Designing a minibinder against a CatB-related O-acetyltransferase

The target is a CatB-related O-acetyltransferase from Carnobacterium maltaromaticum.

Target sequence: MVNLFKKYIKYFMIKIKNRKKRVFFKGVSNIAIDSFFEGNNVINKNCTLEKVFIGYGSYLGVNCNFYKTKIGRFCSISSDVKLINGNHPSSKFVSTHPAFYSVMGQAGFSYTSEQLFKENLYYCEEKDVILNIGNDVWIGQAVMIMEGISIGDGAIIASGAIVTKNVEPYTIVGGVPAKEIKKRFSETQISFLLNEKWWEYSNEKLEENYYLFRDIDIFVKKRD

Starting binder: MDKEERKEIVDELFELAQEFIEEHNINVSFEDFKEEYKEKFYDEDIYELSISLFSDVMKKSKS

Modelled complex:
């Protein structure tokens, strides 16, 4: 019971902290105070977020879980998207059980007093980021994403996929394990978008130019 | 924080407490708490008010 109303108080404090940045929470979520929202975000209910950065304009569906994750700008993240973090040794160690290599207390006991295995894979350990999701990424419902990877700008992850390795920019992937289906645009158009980085435009510039986003051939021409 | 912004925040806190009561099937009359807290703790720090409110809900659920 104490943990339940502690969750509600933390949720409330995060909600009021972000009132003026147009961050909308659509029901109670488990959000650690060290998570950051750039603004114009929607967070649906039952999410679990700890040490998460969410860029401008991005939103989460219901029941998403992220930990030490950087999410870029203008992402569309559907419901039930999960980071799968935590690793067990699959070789050299005789057992996969943490009592033989971990002091983290997963099983309530350990035979070792020394941490003998690195239990997380990081995208960027120096920045304390396990998972990087770029800008303008669309992630379908019920996607699982393994730790230690990057999902490139403009990528699309089909619903139900299990993403086990890096996804290149503007690439559509799907399946279990996720495989490339196709690129969204030509190589020239992708190069242009990655150099233009329109997600870094000021809000005023986006408001004045949103109509150019309707057709990639028009968008690329106007900037040429 | 101005007076109108505080009122909005306090109203949101009471809505959240109502959601907590309903979600956990707590047998408490929230309207009685609402009036008590509006009158007694109006100037209290928002964080402290939230702790007091949820603590009192839990106390009365066990009485």
């Amino acid at each position: 019971m104490v943990n339940l109303f502690k969750k509600y108080i933390k949720y409330f404090m995060i909600k009021i902290k972000n009132r003026k940045k147009r961050v909308f929470f659509k029901g109670v979520s488990n959000i650690a105070i060290d998570s950051f929202f750039e603004g114009n975000n929607v967070i649906n209910k039952n999410c679990t977020l700890e040490k998460v950065f969410i860029g401008y304009g991005s939103y989460l569906g219901v029941n998403c879980n992220f930990y030490k994750t950087k999410i870029g700008r203008f992402c569309s993240i559907s419901s039930d998207v999960k980071l799968i973090n935590g690793n067990h040794p699959s070789s050299k160690f005789v057992s996969t059980h943490p009592a033989f290599y971990s002091v983290m207390g997963q099983a309530g006991f350990s035979y070792t007093s020394e941490q003998l295995f690195k239990e997380n894979l990081y995208y960027c350990e120096e920045k304390d980021v396990i998972l990087n999701i770029g800008n303008d990424v669309w992630i379908g419902q019920a996607v699982m994403i393994m730790e230690g990877i990057s999902i490139g700008d403009g990528a699309i992850i089909a619903s139900g996929a299990i993403v086990t390795k890096n996804v290149e920019p503007y690439t559509i992937v799907g399946g279990v394990p996720a495989k490339e289906i196709k690129k969204r645009f030509s190589e020239t158009q992708i190069s242009f978008l990655l150099n233009e980085k329109w997600w870094e435009y000021s809000n005023e510039k986006l408001e004045e130019n949103y109509y150019l986003f309707r057709d990639i051939d028009i968008f690329v021409k106007k900037r040429d | 924080m101005d007076k109108e912004e505080r009122k909005e925040i306090v109203d949101e806190l009471f809505e959240l407490a109502q959601e907590f009561i309903e979600e956990h099937n707590i047998n408490v009359s929230f309207e009685d708490f609402k009036e008590e807290y509006k009158e007694k703790f109006y100037d209290e720090d928002i964080y402290e008010l939230s702790i007091s409110l949820f603590s009192d809900v839990m106390k009365k659920s066990k009485s």

All structures and outcomes here are computed rather than measured, and real binding may differ.

Step 1. As a result of S50Q, predicted affinity is lost. The binder's S50, on helix 3, only grazes the target's I9 and F12, and with glutamine there the complex has no reliable pose. A longer polar side chain may be hard to fit against these nonpolar residues. The starting design remains the running best.

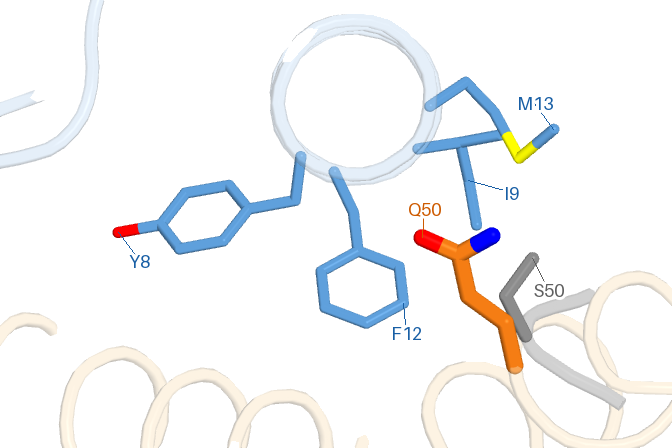
S50Q near the target's Y8, I9, F12 and M13, with the old side chain gray, the new one orange and target residues blue. These views use one predicted model apiece and draw its polar contacts as dashes; some don't hold up in repeat predictions, and the text doesn't count them.

Step 2. The entry for S50W reads: strongly unfavorable for predicted binding. Tryptophan is much more hydrophobic than serine, yet the binder again cannot be placed with confidence. Since glutamine and tryptophan both do worse, limited room is a likelier explanation than polarity. Serine stays.

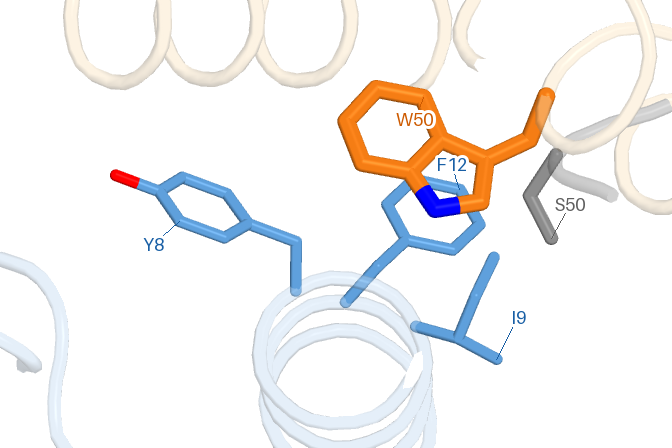
S50W near the target's Y8, I9 and F12.

Step 3. Put simply, L13F makes the binder stick less tightly in the prediction. The binder's L13, on helix 1, rests against the target's F12; with phenylalanine, the docking becomes uncertain. Aromatic rings can pair well, but this space may suit the smaller, more flexible leucine, which is retained.

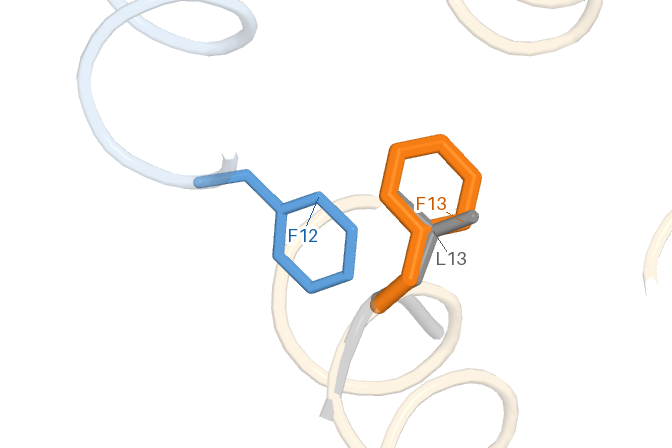
L13F beside the target's F12.

Step 4. Applied to the running best, F54L disfavors predicted binding. On helix 3, leucine meets the target's F5, Y8 and I9, just as phenylalanine does. Elsewhere the binder's S50 settles against the target's F12, while the binder's I9 loses it. Leucine probably fills this largely aromatic patch less completely than a ring does, and the change is dropped.

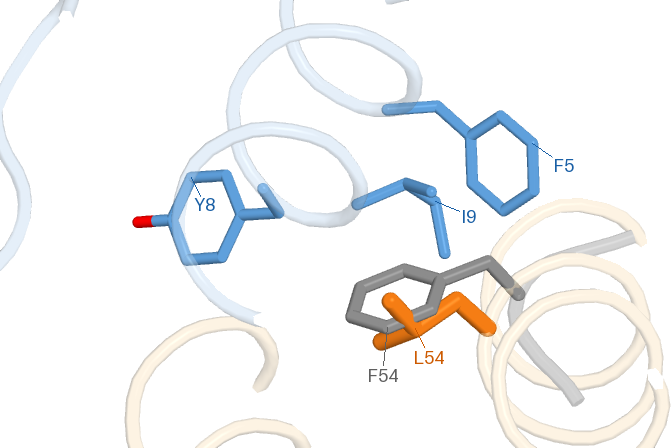
F54L among the target's F5, Y8 and I9.

Step 5. With F20H, much of the predicted affinity is lost. The binder's F20, on helix 1, nestles against the target's L4, F5 and Y8, whereas the histidine variant has no dependable pose. Histidine keeps a ring but brings polar nitrogens, which are likely costly to bury here. F20 stays.

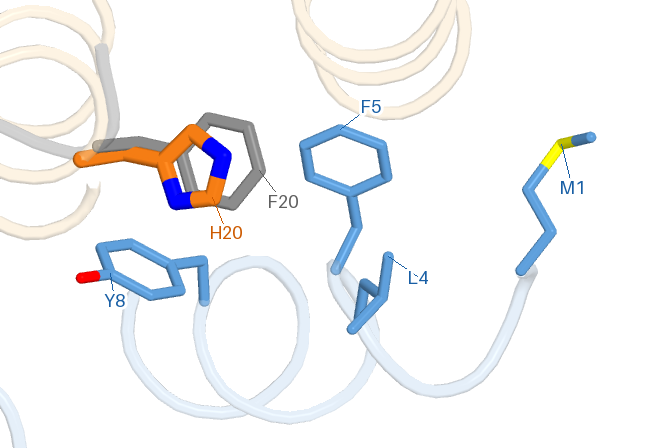
F20H near the target's M1, L4, F5 and Y8.

Step 6. For I46L, the computed effect is favorable for binding. Isoleucine at this helix 3 position touches the target's F12; leucine touches the target's I16 instead, and the binder's S50 now lies against F12. The two isomers differ in where they branch, so shape probably explains the gain. This design becomes the running best.

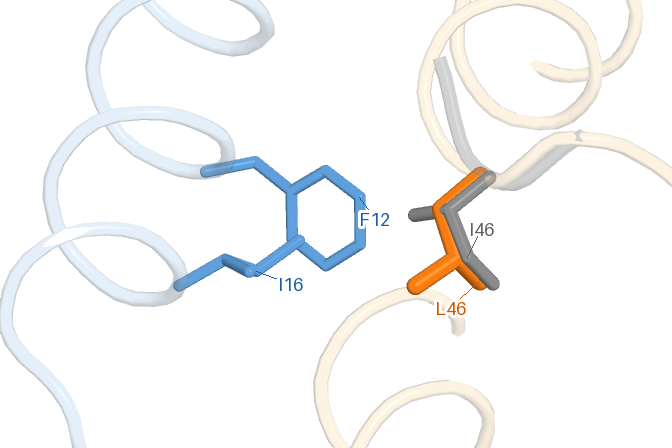
I46L near the target's F12 and I16.

Step 7. In short, L53F is expected to loosen the binder's grip. Neither leucine nor phenylalanine at this helix 3 position makes lasting contact with the target, and the binder's S50 even gains contact with the target's I9. The contacts do not explain the loss, and L53 is kept.

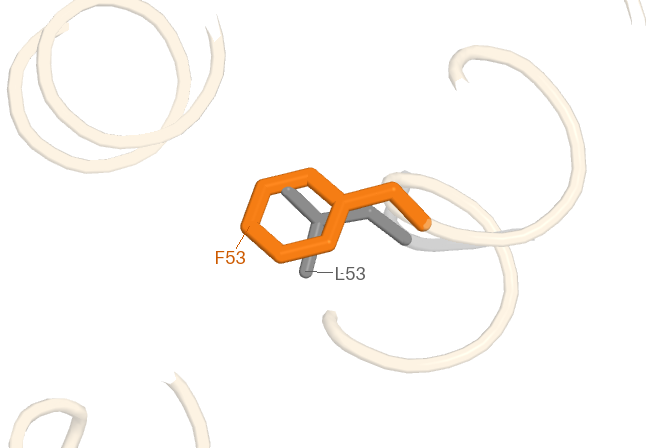
L53F, with no target residue close enough to draw.

Step 8. Applied together, I9N/L16E/E19A/F54M strongly disfavor predicted binding, and no trustworthy pose remains. In the running best, the binder's I9 meets the target's F12, I16 and R19, and its L16 meets the target's Y8, Y11 and F12. The binder's E19 brushes the target's V28, and its F54 lies on the target's F5 and Y8. Putting polar or charged groups in place of hydrophobic contacts is a plausible cause, but no single change can be blamed. The set is discarded.

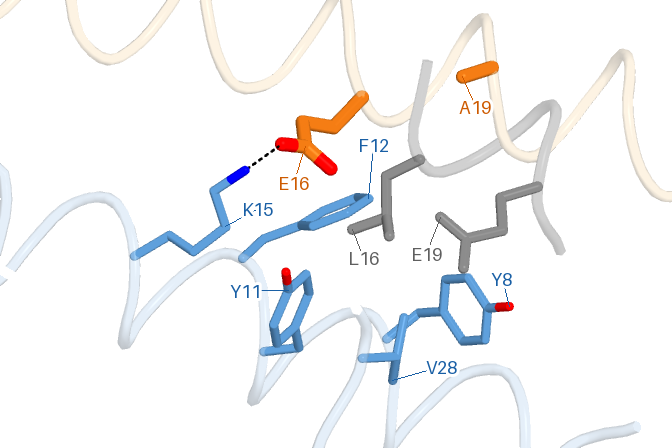
L16E and E19A near the target's Y8, Y11, F12, K15 and V28.

Step 9. As a result of I9E/H24W/S50Y/M58L, predicted affinity falls sharply, again without a reliable pose. The binder's I9 trades its nonpolar side chain for a charge. The other changes alter the binder's H24, which touches the target's L4 and Y8; its S50, against the target's F12; and its M58, against the target's L4 and F5. Tyrosine fits the suspicion that position 50 is cramped, though the effects cannot be separated. None is kept.

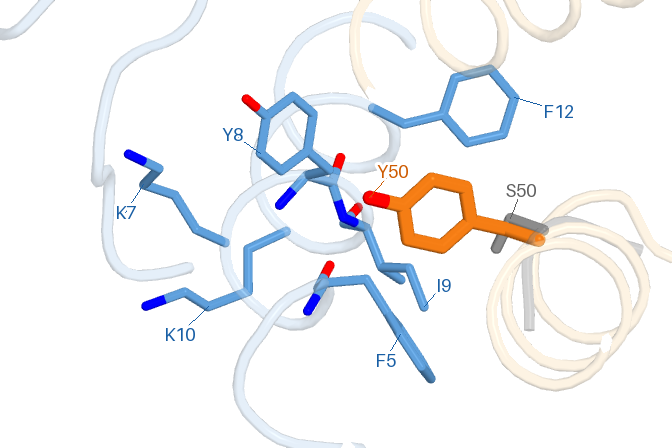
S50Y laid onto the earlier design's pose, near the target's F5, K7, Y8, I9, K10 and F12.

Step 10. The entry for E19I reads: favorable for predicted binding. Glutamate at this helix 1 position barely reaches the target's V28, and isoleucine lightly touches both V28 and the target's Y8. The binder's E23, one turn along, also gains a hydrogen bond to Y8. A nonpolar side chain may suit this edge better and help the helix settle. E19I joins I46L in the running best.

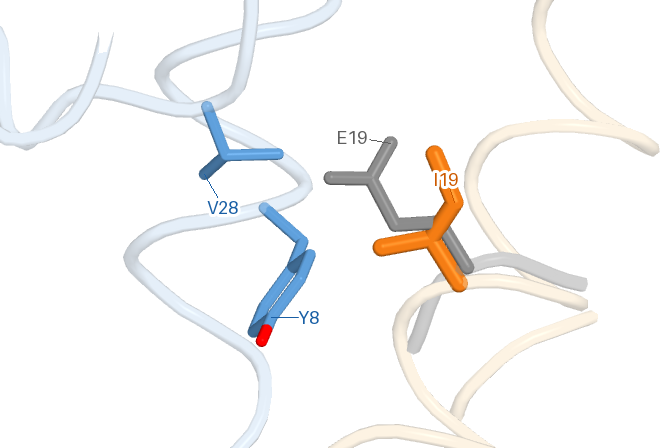
E19I near the target's Y8 and V28.

Step 11. Put simply, K34E leaves the binder sticking about as before in the prediction. This helix 2 position has no steady contact with the target in either form, which probably explains why reversing its charge matters so little. The running best is unchanged.

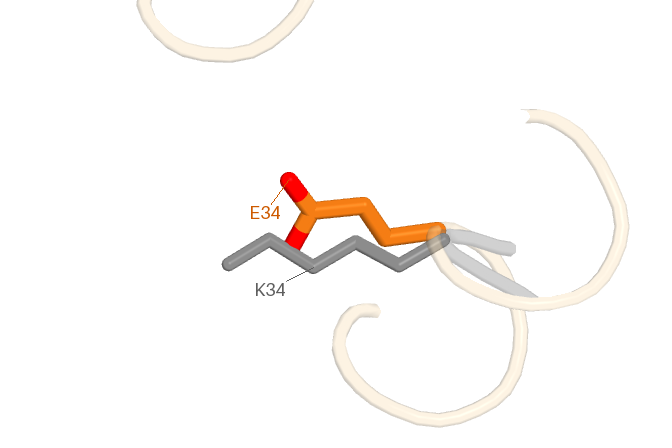
K34E, with no target residue close enough to draw.

Step 12. Applied to the running best, K7E/K38E/M58I/K60R favors predicted binding. Only position 58, on helix 3, touches the target: methionine meets the target's M1, L4 and F5, while isoleucine keeps L4 and F5. Contact with the target's I9 passes from the binder's I51 to its F54. The new glutamates, on helices 1 and 2, might complement this lysine-rich target from a distance, but no change is tested alone, so the credit is shared. All four are carried forward.

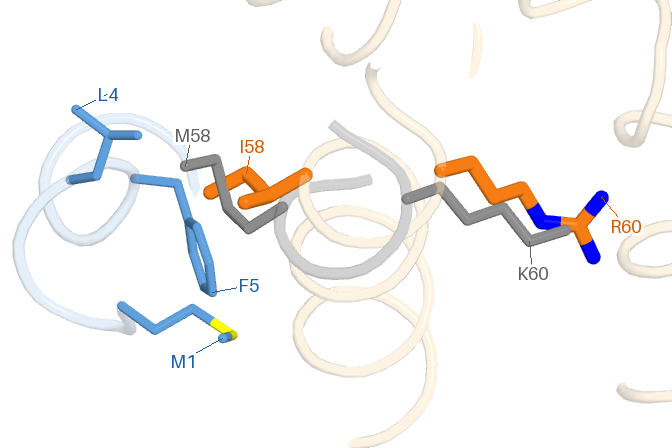
M58I and K60R, with the target's M1, L4 and F5.

Step 13. With E12D, predicted affinity is neither clearly gained nor lost. The binder's E12, on helix 1, forms a salt bridge with the target's R19; the shorter aspartate only skims the target's K15. The binder's E8 also loses its bridge to R19, while its I58 picks up the target's M1. These bridges seem to contribute little on balance, perhaps because water competes for exposed charges. E12 stays.

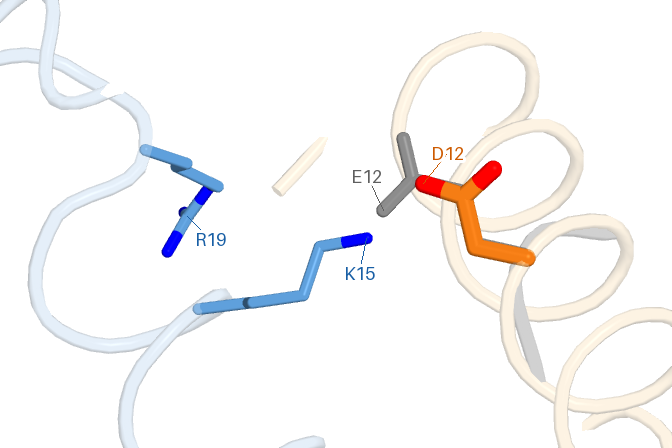
E12D near the target's K15 and R19.

Step 14. For L46V, the computed effect is strongly unfavorable for binding. Valine gives up the target's I16 for F12, the partner isoleucine had. Farther away, the binder's F20 loses the target's F5, and its E23 loses the hydrogen bond to Y8. The target's L4 passes from the binder's I58 to its H24, and I58 gains M1. Valine and isoleucine both branch next to the backbone, which suggests that leucine's more distant branch seats the binder better. L46 is retained.

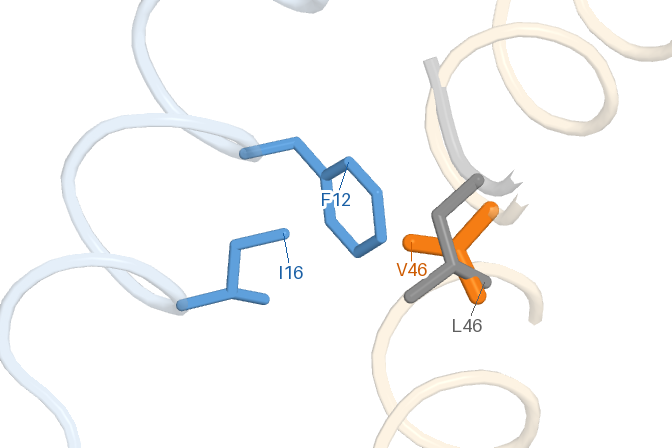
L46V near the target's F12 and I16.

Step 15. In short, E5R/L13F/F20L/Y47F is expected to make the binder stick far less tightly, and its placement becomes uncertain. The binder's E5 forms a salt bridge with the target's R19, which arginine would tend to repel. L13F, facing the target's F12, is already unfavorable alone in step 3. F20L removes the ring lying on the target's L4, F5 and Y8, and Y47F removes a hydroxyl from the residue against the target's I9 and M13. Any of these may contribute, and the set is dropped.

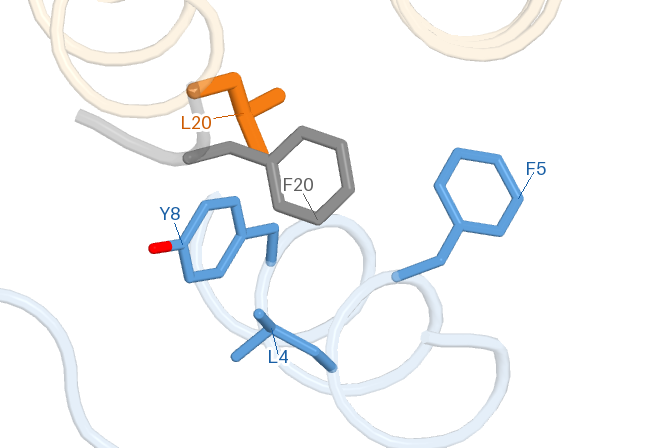
F20L near the target's L4, F5 and Y8.

Step 16. Applied to the running best, K59R is about neutral for predicted binding. This helix 3 position keeps its positive charge and stays clear of the target. The binder's neighboring I58 gains the target's M1, with no evident benefit, so K59 remains.

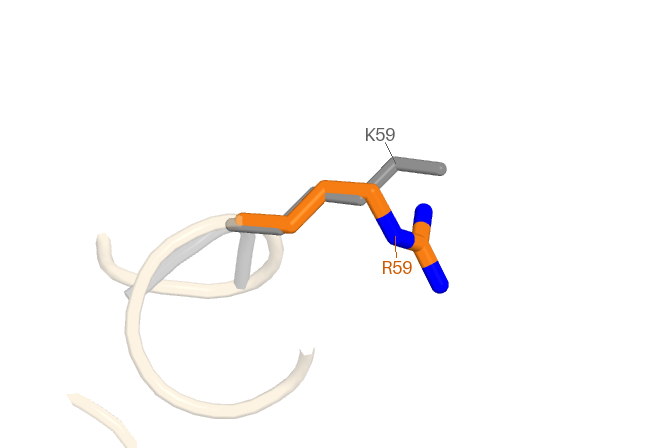
K59R, with no target residue close enough to draw.

Step 17. As a result of E48D, predicted affinity is essentially neither gained nor lost. Neither acidic side chain engages the target from this helix 3 position. The binder's I51 and I58 gain the target's I9 and M1, respectively, so added contacts need not mean a better design. E48 stays.

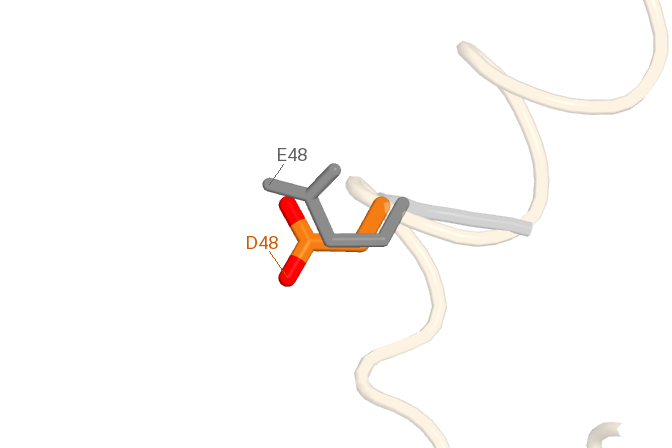
E48D, with no target residue close enough to draw.

Step 18. The entry for L53F, now on the updated running best, reads: strongly unfavorable for predicted binding. Position 53 still has no steady target contact, but the target's I9 shifts from the binder's F54 to its I51. As in step 7, the contacts offer little explanation; the ring may disturb the packing of the binder's own helices. The change is not kept.

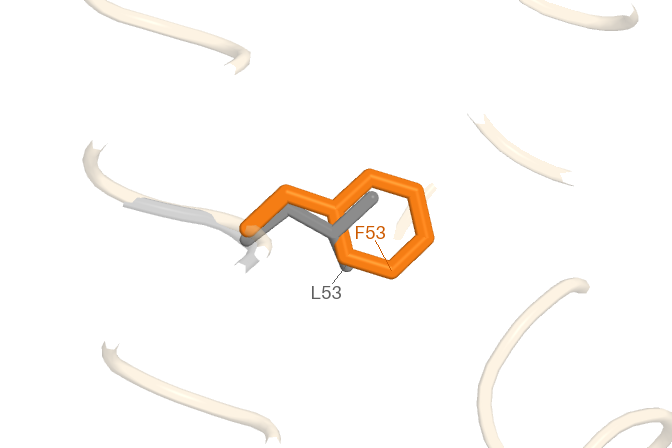
L53F, with no target residue near enough to be shown.

The best design overall comes from step 12 and carries K7E/E19I/K38E/I46L/M58I/K60R. Its predicted binding is far better than that of the start, and its interface is modelled with confidence.

Final binder: MDKEEREEIVDELFELAQIFIEEHNINVSFEDFKEEYEEKFYDEDLYELSISLFSDVIKRSKS

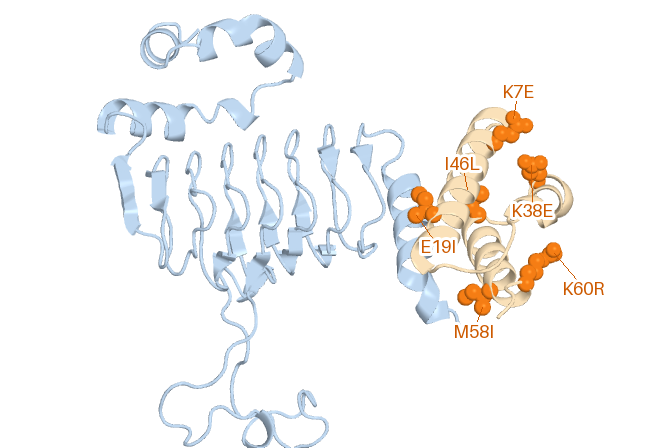
The final complex, with the target pale blue, the binder pale orange and side chains that differ from the start as orange spheres.

The predictions favor a binder whose helices 1 and 3 cover the target's hydrophobic helical face, formed by L4, F5, Y8, I9, Y11, F12, M13 and I16. On the binder, they favor phenylalanine at 20 and 54, leucine at 13 and 46, and a small serine at 50. The binder's I9, L16, Y47 and I58 complete the nonpolar surface, though none is tested alone.

At the rim, the predictions favor isoleucine over glutamate at binder position 19. The binder's E23 and H24 hydrogen-bond to the target's Y8, and its E5, E8 and E12 pair with the target's R19, although E12 can be shortened at little predicted cost. Binder positions 34, 48 and 59 tolerate the changes tried.

The predictions argue against bulk at binder position 50, phenylalanine at 13 or 53, valine at 46, leucine at 54 and histidine at 20. More tentatively, they discourage polar or charged replacements for the binder's I9 and L16.